# Fitting a minibinder to a plant phosphotransfer protein

How do you cover an oily patch of protein surface without stranding the polar groups around it? That is the problem posed by this site on a histidine-containing phosphotransfer protein from flowering plants. Its helices display leucines, valines and phenylalanines among glutamines, serines and acidic side chains, and our 67-residue minibinder faces them with two helices of its own.

All the structures and outcomes here are computed predictions, and none comes from an experiment.

Target sequence: MDFKQLQIGWVKYMNKLVEDGILDEQYKQLQQLQDESTPNFVLEVVSLFFDDSQKIIYELERALAQPIVDYKIIDAYVHQLKGSSSSVGAGKVKEVCVKFRESCENQNKEGCVFAMQNLNHEFSRVKHNLQYLFELEQQILAAGGSIPTIMLSQ

Starting binder: MKEEEILEKFPPLINLIYRRYGKNGKGEDKEKLIEILEKIMKFLKKQGVENEKTDKVYQDFMEKLYD

Folding the sequences together gives this model.
């Protein structure tokens, strides 16, 4: 298959992620930082986000499973995840974190459990979508093409 | 890009990178961290957001690195 067809698919997929709010404008800023001298910059930063987020999610699940929930501990973890998700443009994860913090402020355990379920869902969703996007990028490169630069126009 | 958005989103990005490479990093991890930081600062300079606030973020981060 010619890489042009793969590039068209990449653009459509990327546009859909932005339209759906899974990725926001900050993700475009990360892409602008990537160049020939740092060709894997976005992949590296997103990988850091995945690793950091998985650790936070593990700690949140442990904290919510305690017989007595410490909402200050939970709020601190969610605050960190809100910051990192905002920094990479994971818009849906950031939105869940905002609602999660509201439930923590109200000491609403049911609200926190619900937010935790939504967090698991949205984190899994952005992770799988970005993994697919990176796989598509590798296919384009293997076919001799370049990754489209809609946001990096001269 | 507005200064407000940069000051909201880039310090958490730097903290994310620091948590992986800076706190317990070895020589190669520190070199990677410096490379990423310099790239971010170069990008911010291109955006015209070089001022006292962004310089402070850079200096605070460099202090953490060589702590």

Each mutant is made from, and compared with, the current lead, which at first is the starting binder.

## 1. Phe10Asn

What is the verdict on Phe10Asn?

Prediction: Unfavourable; binding goes down. The binder's Phe10, in helix 1, only grazes target Gln26 and Leu33, yet with asparagine the binder cannot be placed reliably. The ring may supply nonpolar bulk that a small amide lacks.

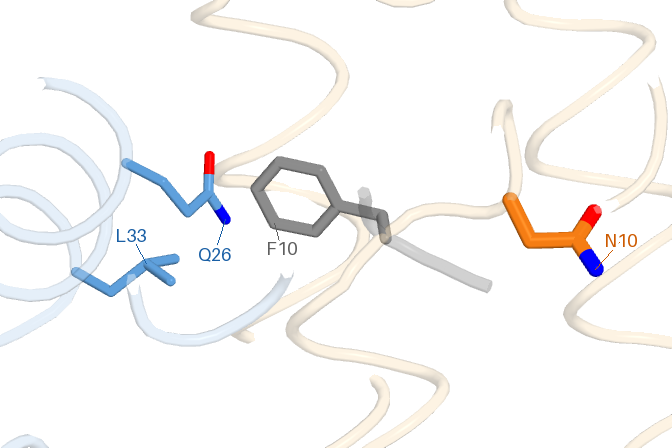
Phe10Asn overlaid on the lead's pose, with the old side chain gray, the new one orange, and target Gln26 and Leu33 blue. The close-ups each come from a single predicted structure, whose polar contacts are dashed; a bond that most other predictions lack is treated as absent in the text.

## 2. Pro12Phe

Does Pro12Phe push affinity up or down?

Prediction: Down. Either residue rests against target Gly83, but binder Met1 and Leu13 lose touch with target Gln29 and Ser87, and binder Glu8 loses its salt bridge to target Lys94. The larger ring may shift how helix 1 sits in this lead.

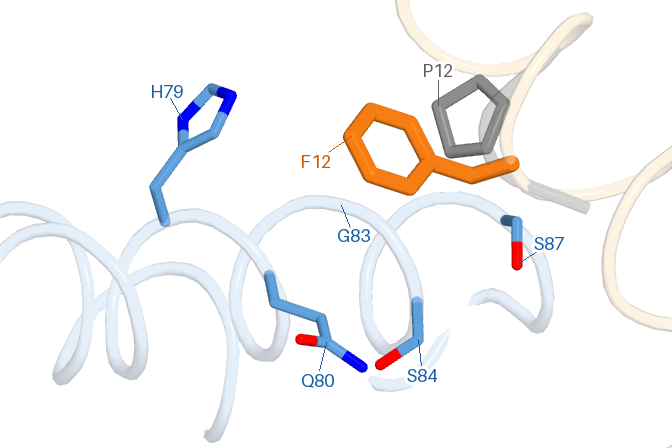
Pro12Phe with target His79, Gln80, Gly83, Ser84 and Ser87.

## 3. Phe43Tyr

Does Phe43Tyr strengthen or weaken the complex?

Prediction: It does neither. Phe43, in binder helix 2, lies against target Gln32 and Leu33. Tyrosine keeps those contacts and adds packing and a hydrogen bond with target Gln29, perhaps only repaying the cost of taking its hydroxyl out of water. Phenylalanine stays.

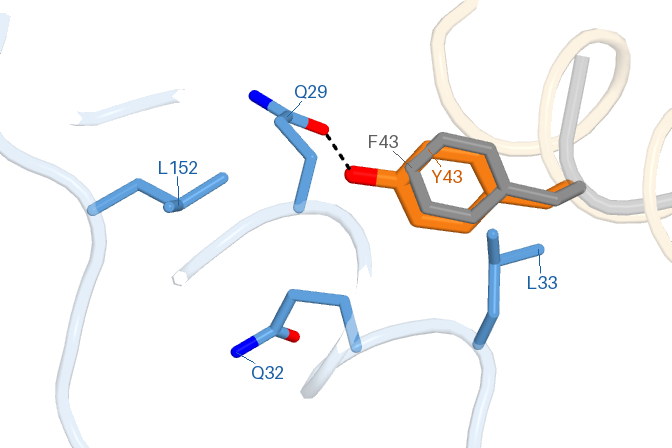
Phe43Tyr with target Gln29, Gln32 and Leu33.

## 4. Lys9Ala

How does Lys9Ala change binding?

Prediction: It leaves binding about as is. Alanine touches target Gln26 as lysine does, and binder Leu13 picks up target Val45. The long, charged side chain seems dispensable, but the lead is unchanged.

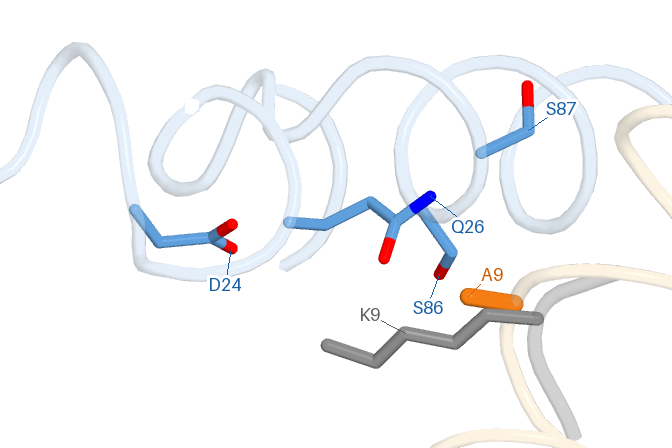
Lys9Ala with target Asp24, Gln26, Ser86 and Ser87.

## 5. Phe43Ala

What verdict does Phe43Ala earn?

Prediction: Unfavourable; binding drops. Alanine keeps target Leu33 but no longer reaches Gln32. Elsewhere contacts are traded: binder Lys46 gains a salt bridge to target Asp35, for instance, while binder Glu8 loses its own. The gains apparently cannot replace the ring's broad surface.

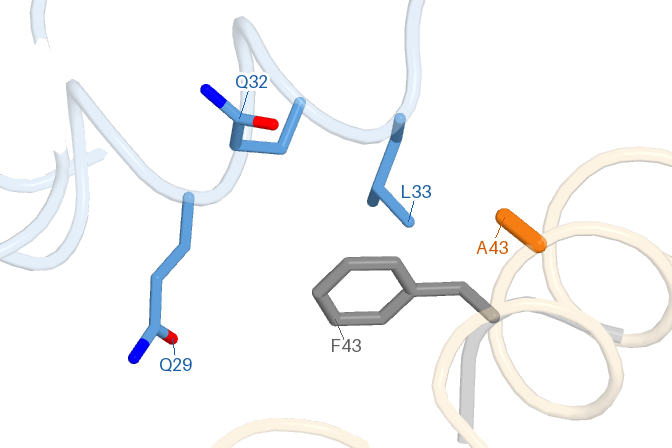
Phe43Ala with target Gln29, Gln32 and Leu33.

## 6. Leu13Gly

Which way does Leu13Gly move affinity?

Prediction: Sharply down. Binder Leu13 sits against target Ser87, and the glycine mutant has no dependable binding pose. Glycine removes the side chain and tends to loosen helices, and either effect could contribute.

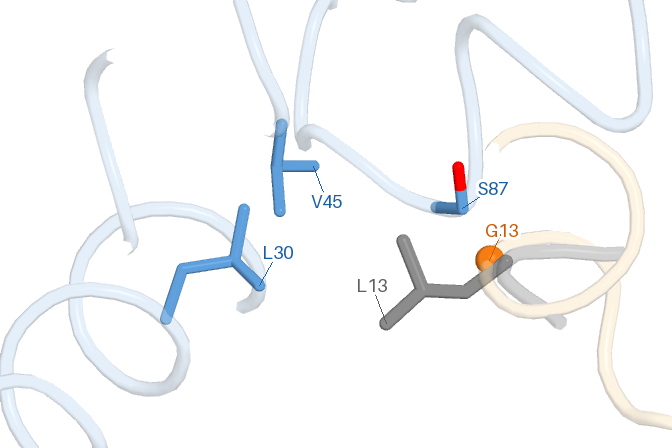
Leu13Gly with target Leu30, Val45 and Ser87.

## 7. Phe10Thr

Is the complex stronger or weaker with Phe10Thr?

Prediction: Much weaker. As with asparagine, the light touch on target Gln26 and Leu33 gives way to an uncertain placement. Both replacements are smaller and more polar, suggesting that the ring helps shape the binding face.

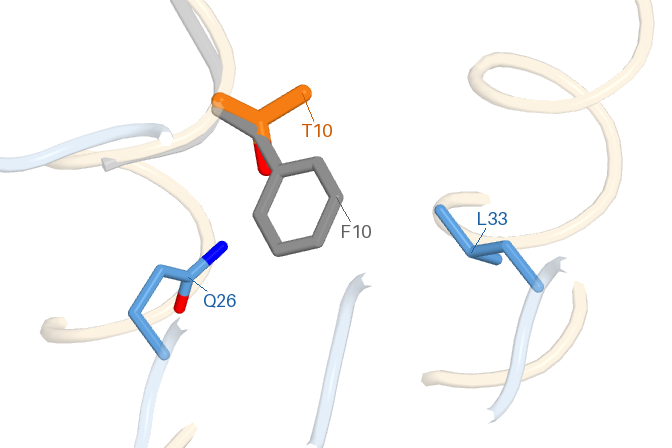
Phe10Thr with target Gln26 and Leu33.

## 8. Phe43Ile

What does Phe43Ile do to binding?

Prediction: It erodes binding severely. With isoleucine replacing the ring that covers target Gln32 and Leu33, no convincing complex emerges. Since tyrosine is tolerated and even alanine costs less, shape probably matters more than oiliness, with a side chain branched next to the backbone fitting poorly.

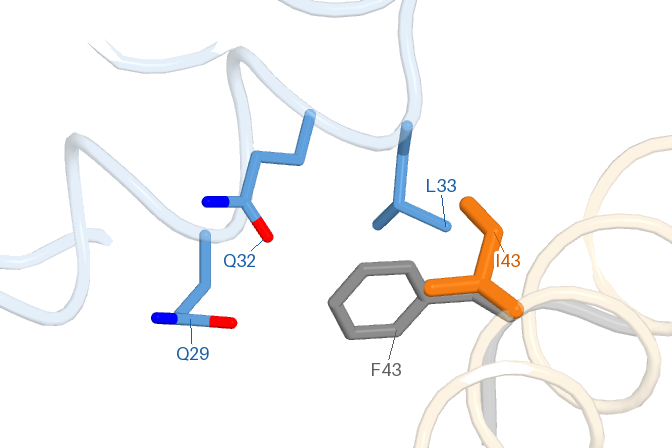
Phe43Ile overlaid on the lead's pose, with target Gln29, Gln32 and Leu33.

## 9. Ile36Lys

How would you judge Ile36Lys?

Prediction: Highly favourable; binding rises sharply. Ile36, in binder helix 2, hardly reaches target Phe41. Lysine lies along target Phe41 and Glu44 and takes over the salt bridge to Glu44 from binder Lys32. A hydrocarbon stem with a positive tip plausibly suits this border between oily and acidic surface.

Binder Phe10 and Glu35 also settle against target Gln26 and Thr38, respectively, although binder Lys39 loses a hydrogen bond to the target backbone and binder Phe43 leaves target Gln32. This mutant becomes the current lead.

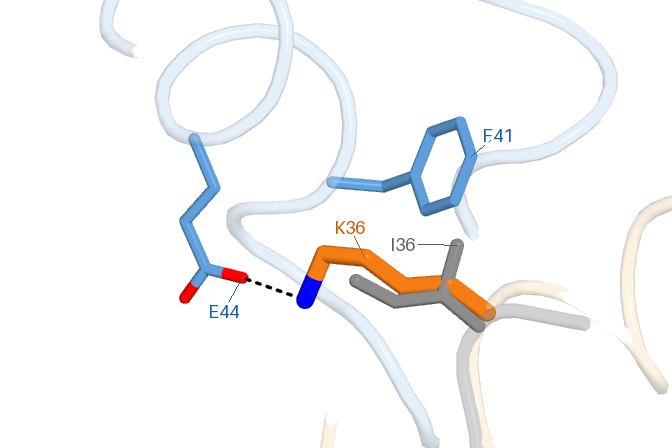
Ile36Lys with target Phe41 and Glu44.

## 10. Leu13Tyr

Does affinity rise or fall with Leu13Tyr?

Prediction: It falls steeply. In the current lead, Leu13 nestles against target Leu30 and Ser87, whereas tyrosine leaves the pose unresolved. Together with glycine, this suggests a space suited to a medium-sized nonpolar side chain.

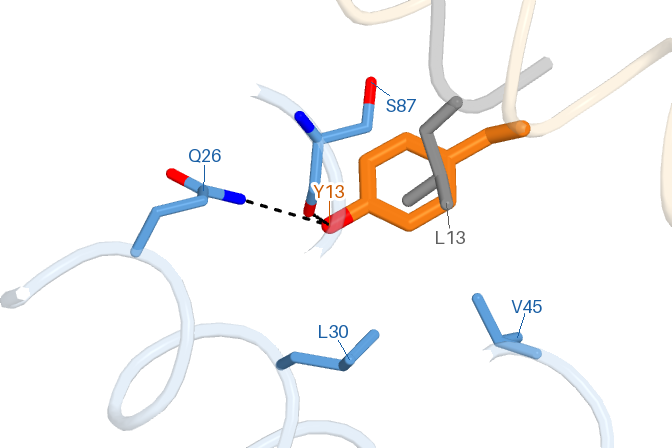
Leu13Tyr with target Gln26, Leu30, Val45 and Ser87.

## 11. Lys39Asp

Does Lys39Asp tighten or loosen the complex?

Prediction: It loosens it greatly. Binder Lys39 lies across target Leu33 and Thr38, forming a salt bridge to Asp35 and a hydrogen bond to Ser37 in the target's loop. Aspartate holds none of these. It is probably too short, and its charge would be expected to repel Asp35.

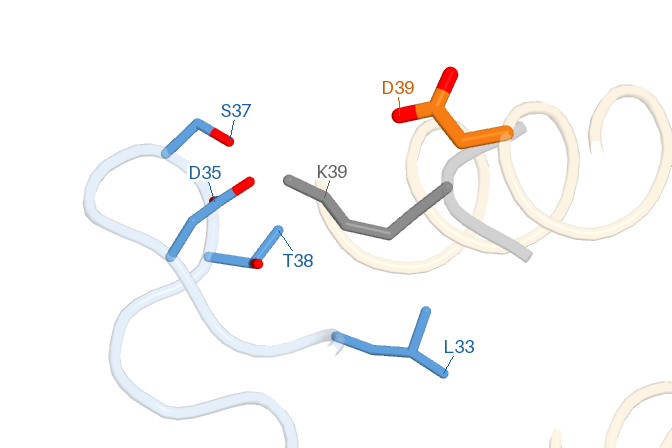
Lys39Asp with target Leu33, Asp35, Ser37 and Thr38.

## 12. Ile40Leu

How does binding respond to Ile40Leu?

Prediction: It suffers badly. Binder Ile40 merely brushes target Leu33 and Phe41, yet its isomer yields no trustworthy pose. Those faint contacts do not explain so large an effect.

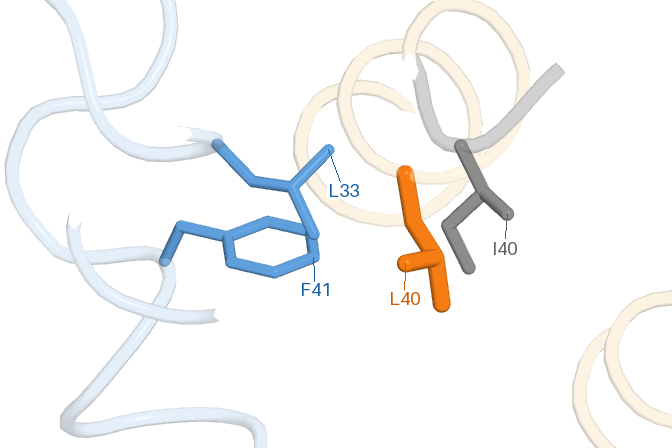
Ile40Leu overlaid on the lead's pose, with target Leu33 and Phe41.

## 13. Ile40Tyr

What is the verdict on Ile40Tyr?

Prediction: Very unfavourable; binding plunges. A large ring in place of the isoleucine near target Leu33 and Phe41 also leaves the binder's placement in doubt. Position 40 may need isoleucine's particular shape, possibly for the binder's internal packing.

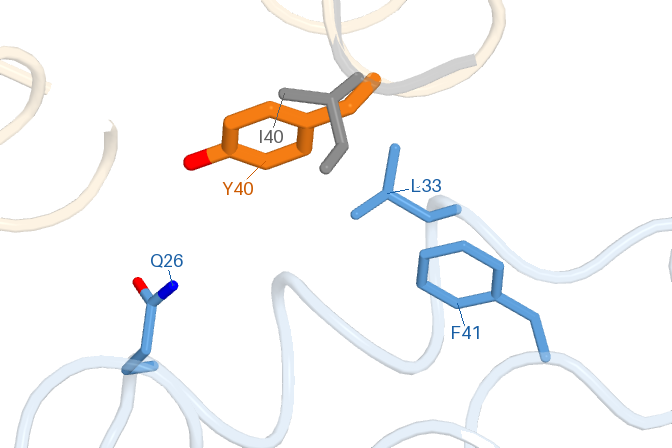
Ile40Tyr overlaid on the lead's pose, with target Gln26, Leu33 and Phe41.

## 14. Arg19Gln

Would you expect Arg19Gln to send affinity up or down?

Prediction: Far down. Arg19, in binder helix 1, forms a salt bridge with target Asp52 and leans on target Gln80. Shorter, neutral glutamine only skims them, so both charge and reach are likely to matter.

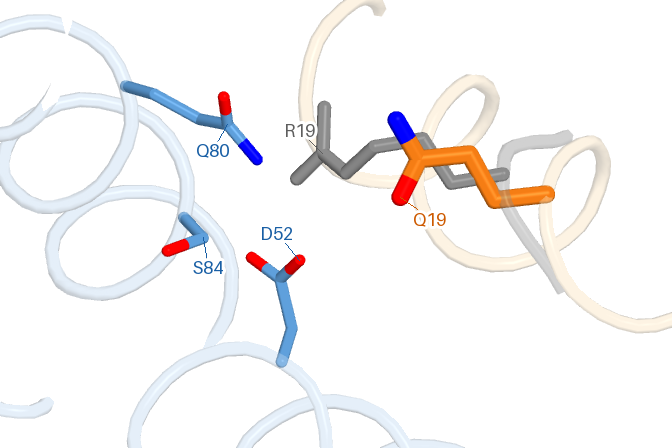
Arg19Gln with target Asp52, Gln80 and Ser84.

## 15. Leu33Tyr

Does Leu33Tyr, at the binder's own position 33, strengthen or weaken the complex?

Prediction: It strengthens it. Neither residue makes lasting contact with the target, so the effect is presumably indirect, perhaps an adjustment of helix 2. Binder Ile40 now meets target Leu33 and binder Phe43 regains target Gln32, while binder Glu35 and Lys36 release target Thr38 and Phe41. The substitution joins Ile36Lys in the current lead.

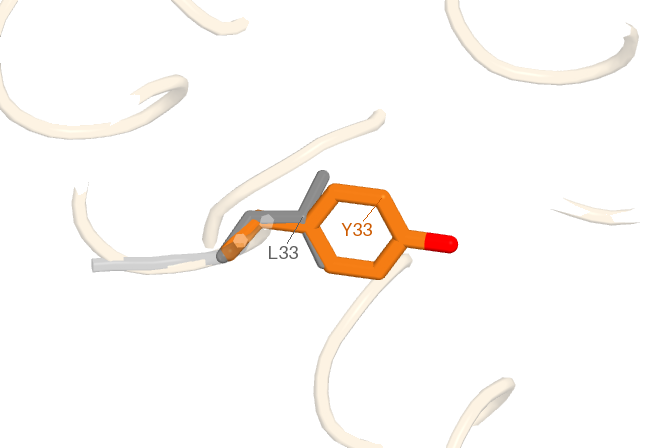
Leu33Tyr on the binder, with no target residue near enough to draw.

## 16. Pro12Phe

How does Pro12Phe change binding in the lead carrying Tyr33 and Lys36?

Prediction: It leaves binding roughly as is. Both residues again contact target Gly83, and binder Leu13 again loses target Ser87. This time binder Met1 gains target Gln26, and there is no Glu8 salt bridge to lose. The substitution's cost seems to depend on the surrounding design, and proline stays.

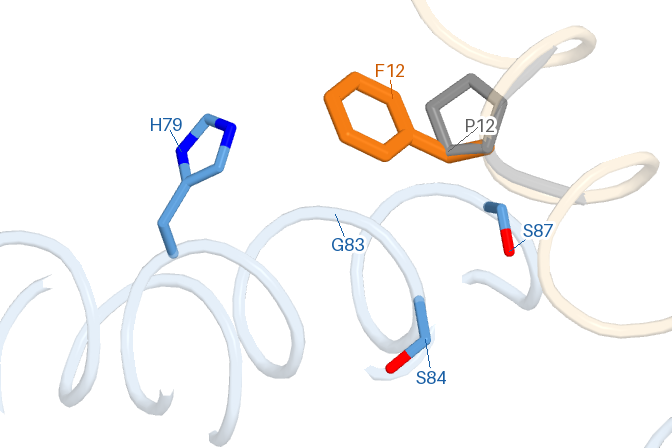
Pro12Phe with target His79, Gly83, Ser84 and Ser87.

## 17. Arg20Leu

What verdict would you give Arg20Leu?

Prediction: Strongly unfavourable; binding falls a long way. Arginine and leucine both rest on target Leu48, and binder Leu16 and Lys36 even gain contacts, so the contacts do not account for the loss. Arginine's charge may complement nearby target Asp51 and Asp52.

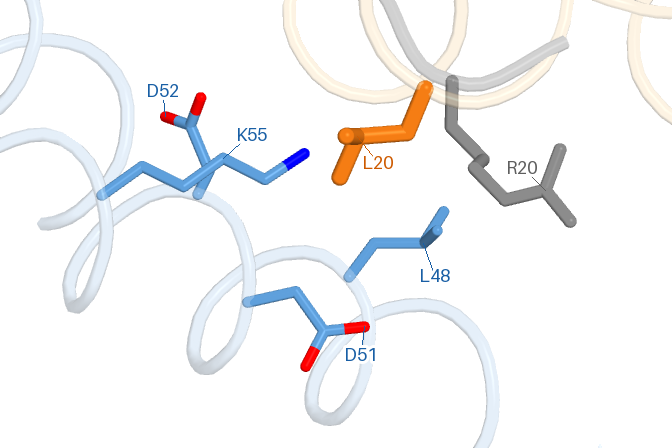
Arg20Leu with target Leu48, Asp51, Asp52 and Lys55.

## 18. Arg19Lys

Does Arg19Lys move affinity up or down?

Prediction: Down. Lysine preserves the salt bridge to target Asp52 but gives up target Gln80, while binder Leu13 gains target Val45. The penalty is milder than glutamine's in the previous lead, suggesting that charge does part of the job and arginine's long, flat-ended side chain does the rest.

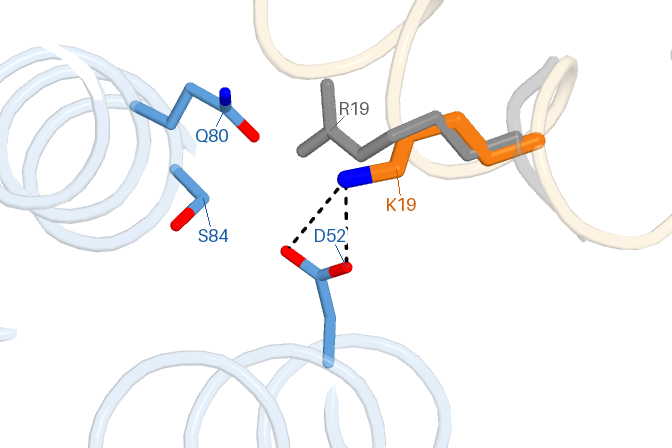
Arg19Lys with target Asp52, Gln80 and Ser84.

## What this target wants

The best design is Leu33Tyr + Ile36Lys. It is predicted to bind far better than the starting binder, and its interface is modelled with confidence.

Final binder: MKEEEILEKFPPLINLIYRRYGKNGKGEDKEKYIEKLEKIMKFLKKQGVENEKTDKVYQDFMEKLYD

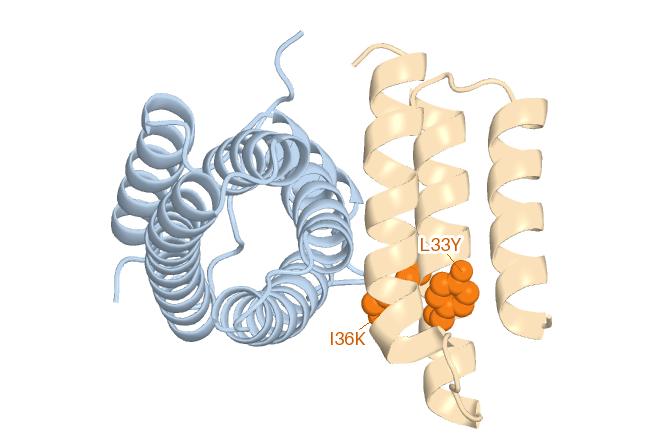
The final complex, with the target pale blue, the binder pale orange, and the Leu33Tyr + Ile36Lys side chains as orange spheres.

The predictions favour close nonpolar packing bordered by positive charge. On binder helix 1, Leu13 fits against target Leu30 and Ser87, and Phe10 against target Gln26. Binder Leu16, never varied, covers target Leu48, Phe49 and Asp52. On helix 2, isoleucine at 40 and an aromatic ring at 43 meet target Leu33, while tyrosine at binder position 33 appears to help indirectly.

Around that packing, the models favour binder Arg19 for target Asp52, Lys36 for target Glu44 and Lys39 for target Asp35, with arginine also kept at 20. They argue against removing or reversing those charges, putting small polar residues at 10, greatly shrinking or enlarging Leu13, reshaping Ile40, or giving up the ring at 43. Binder position 9 tolerates alanine, whereas phenylalanine at 12 is neutral at best.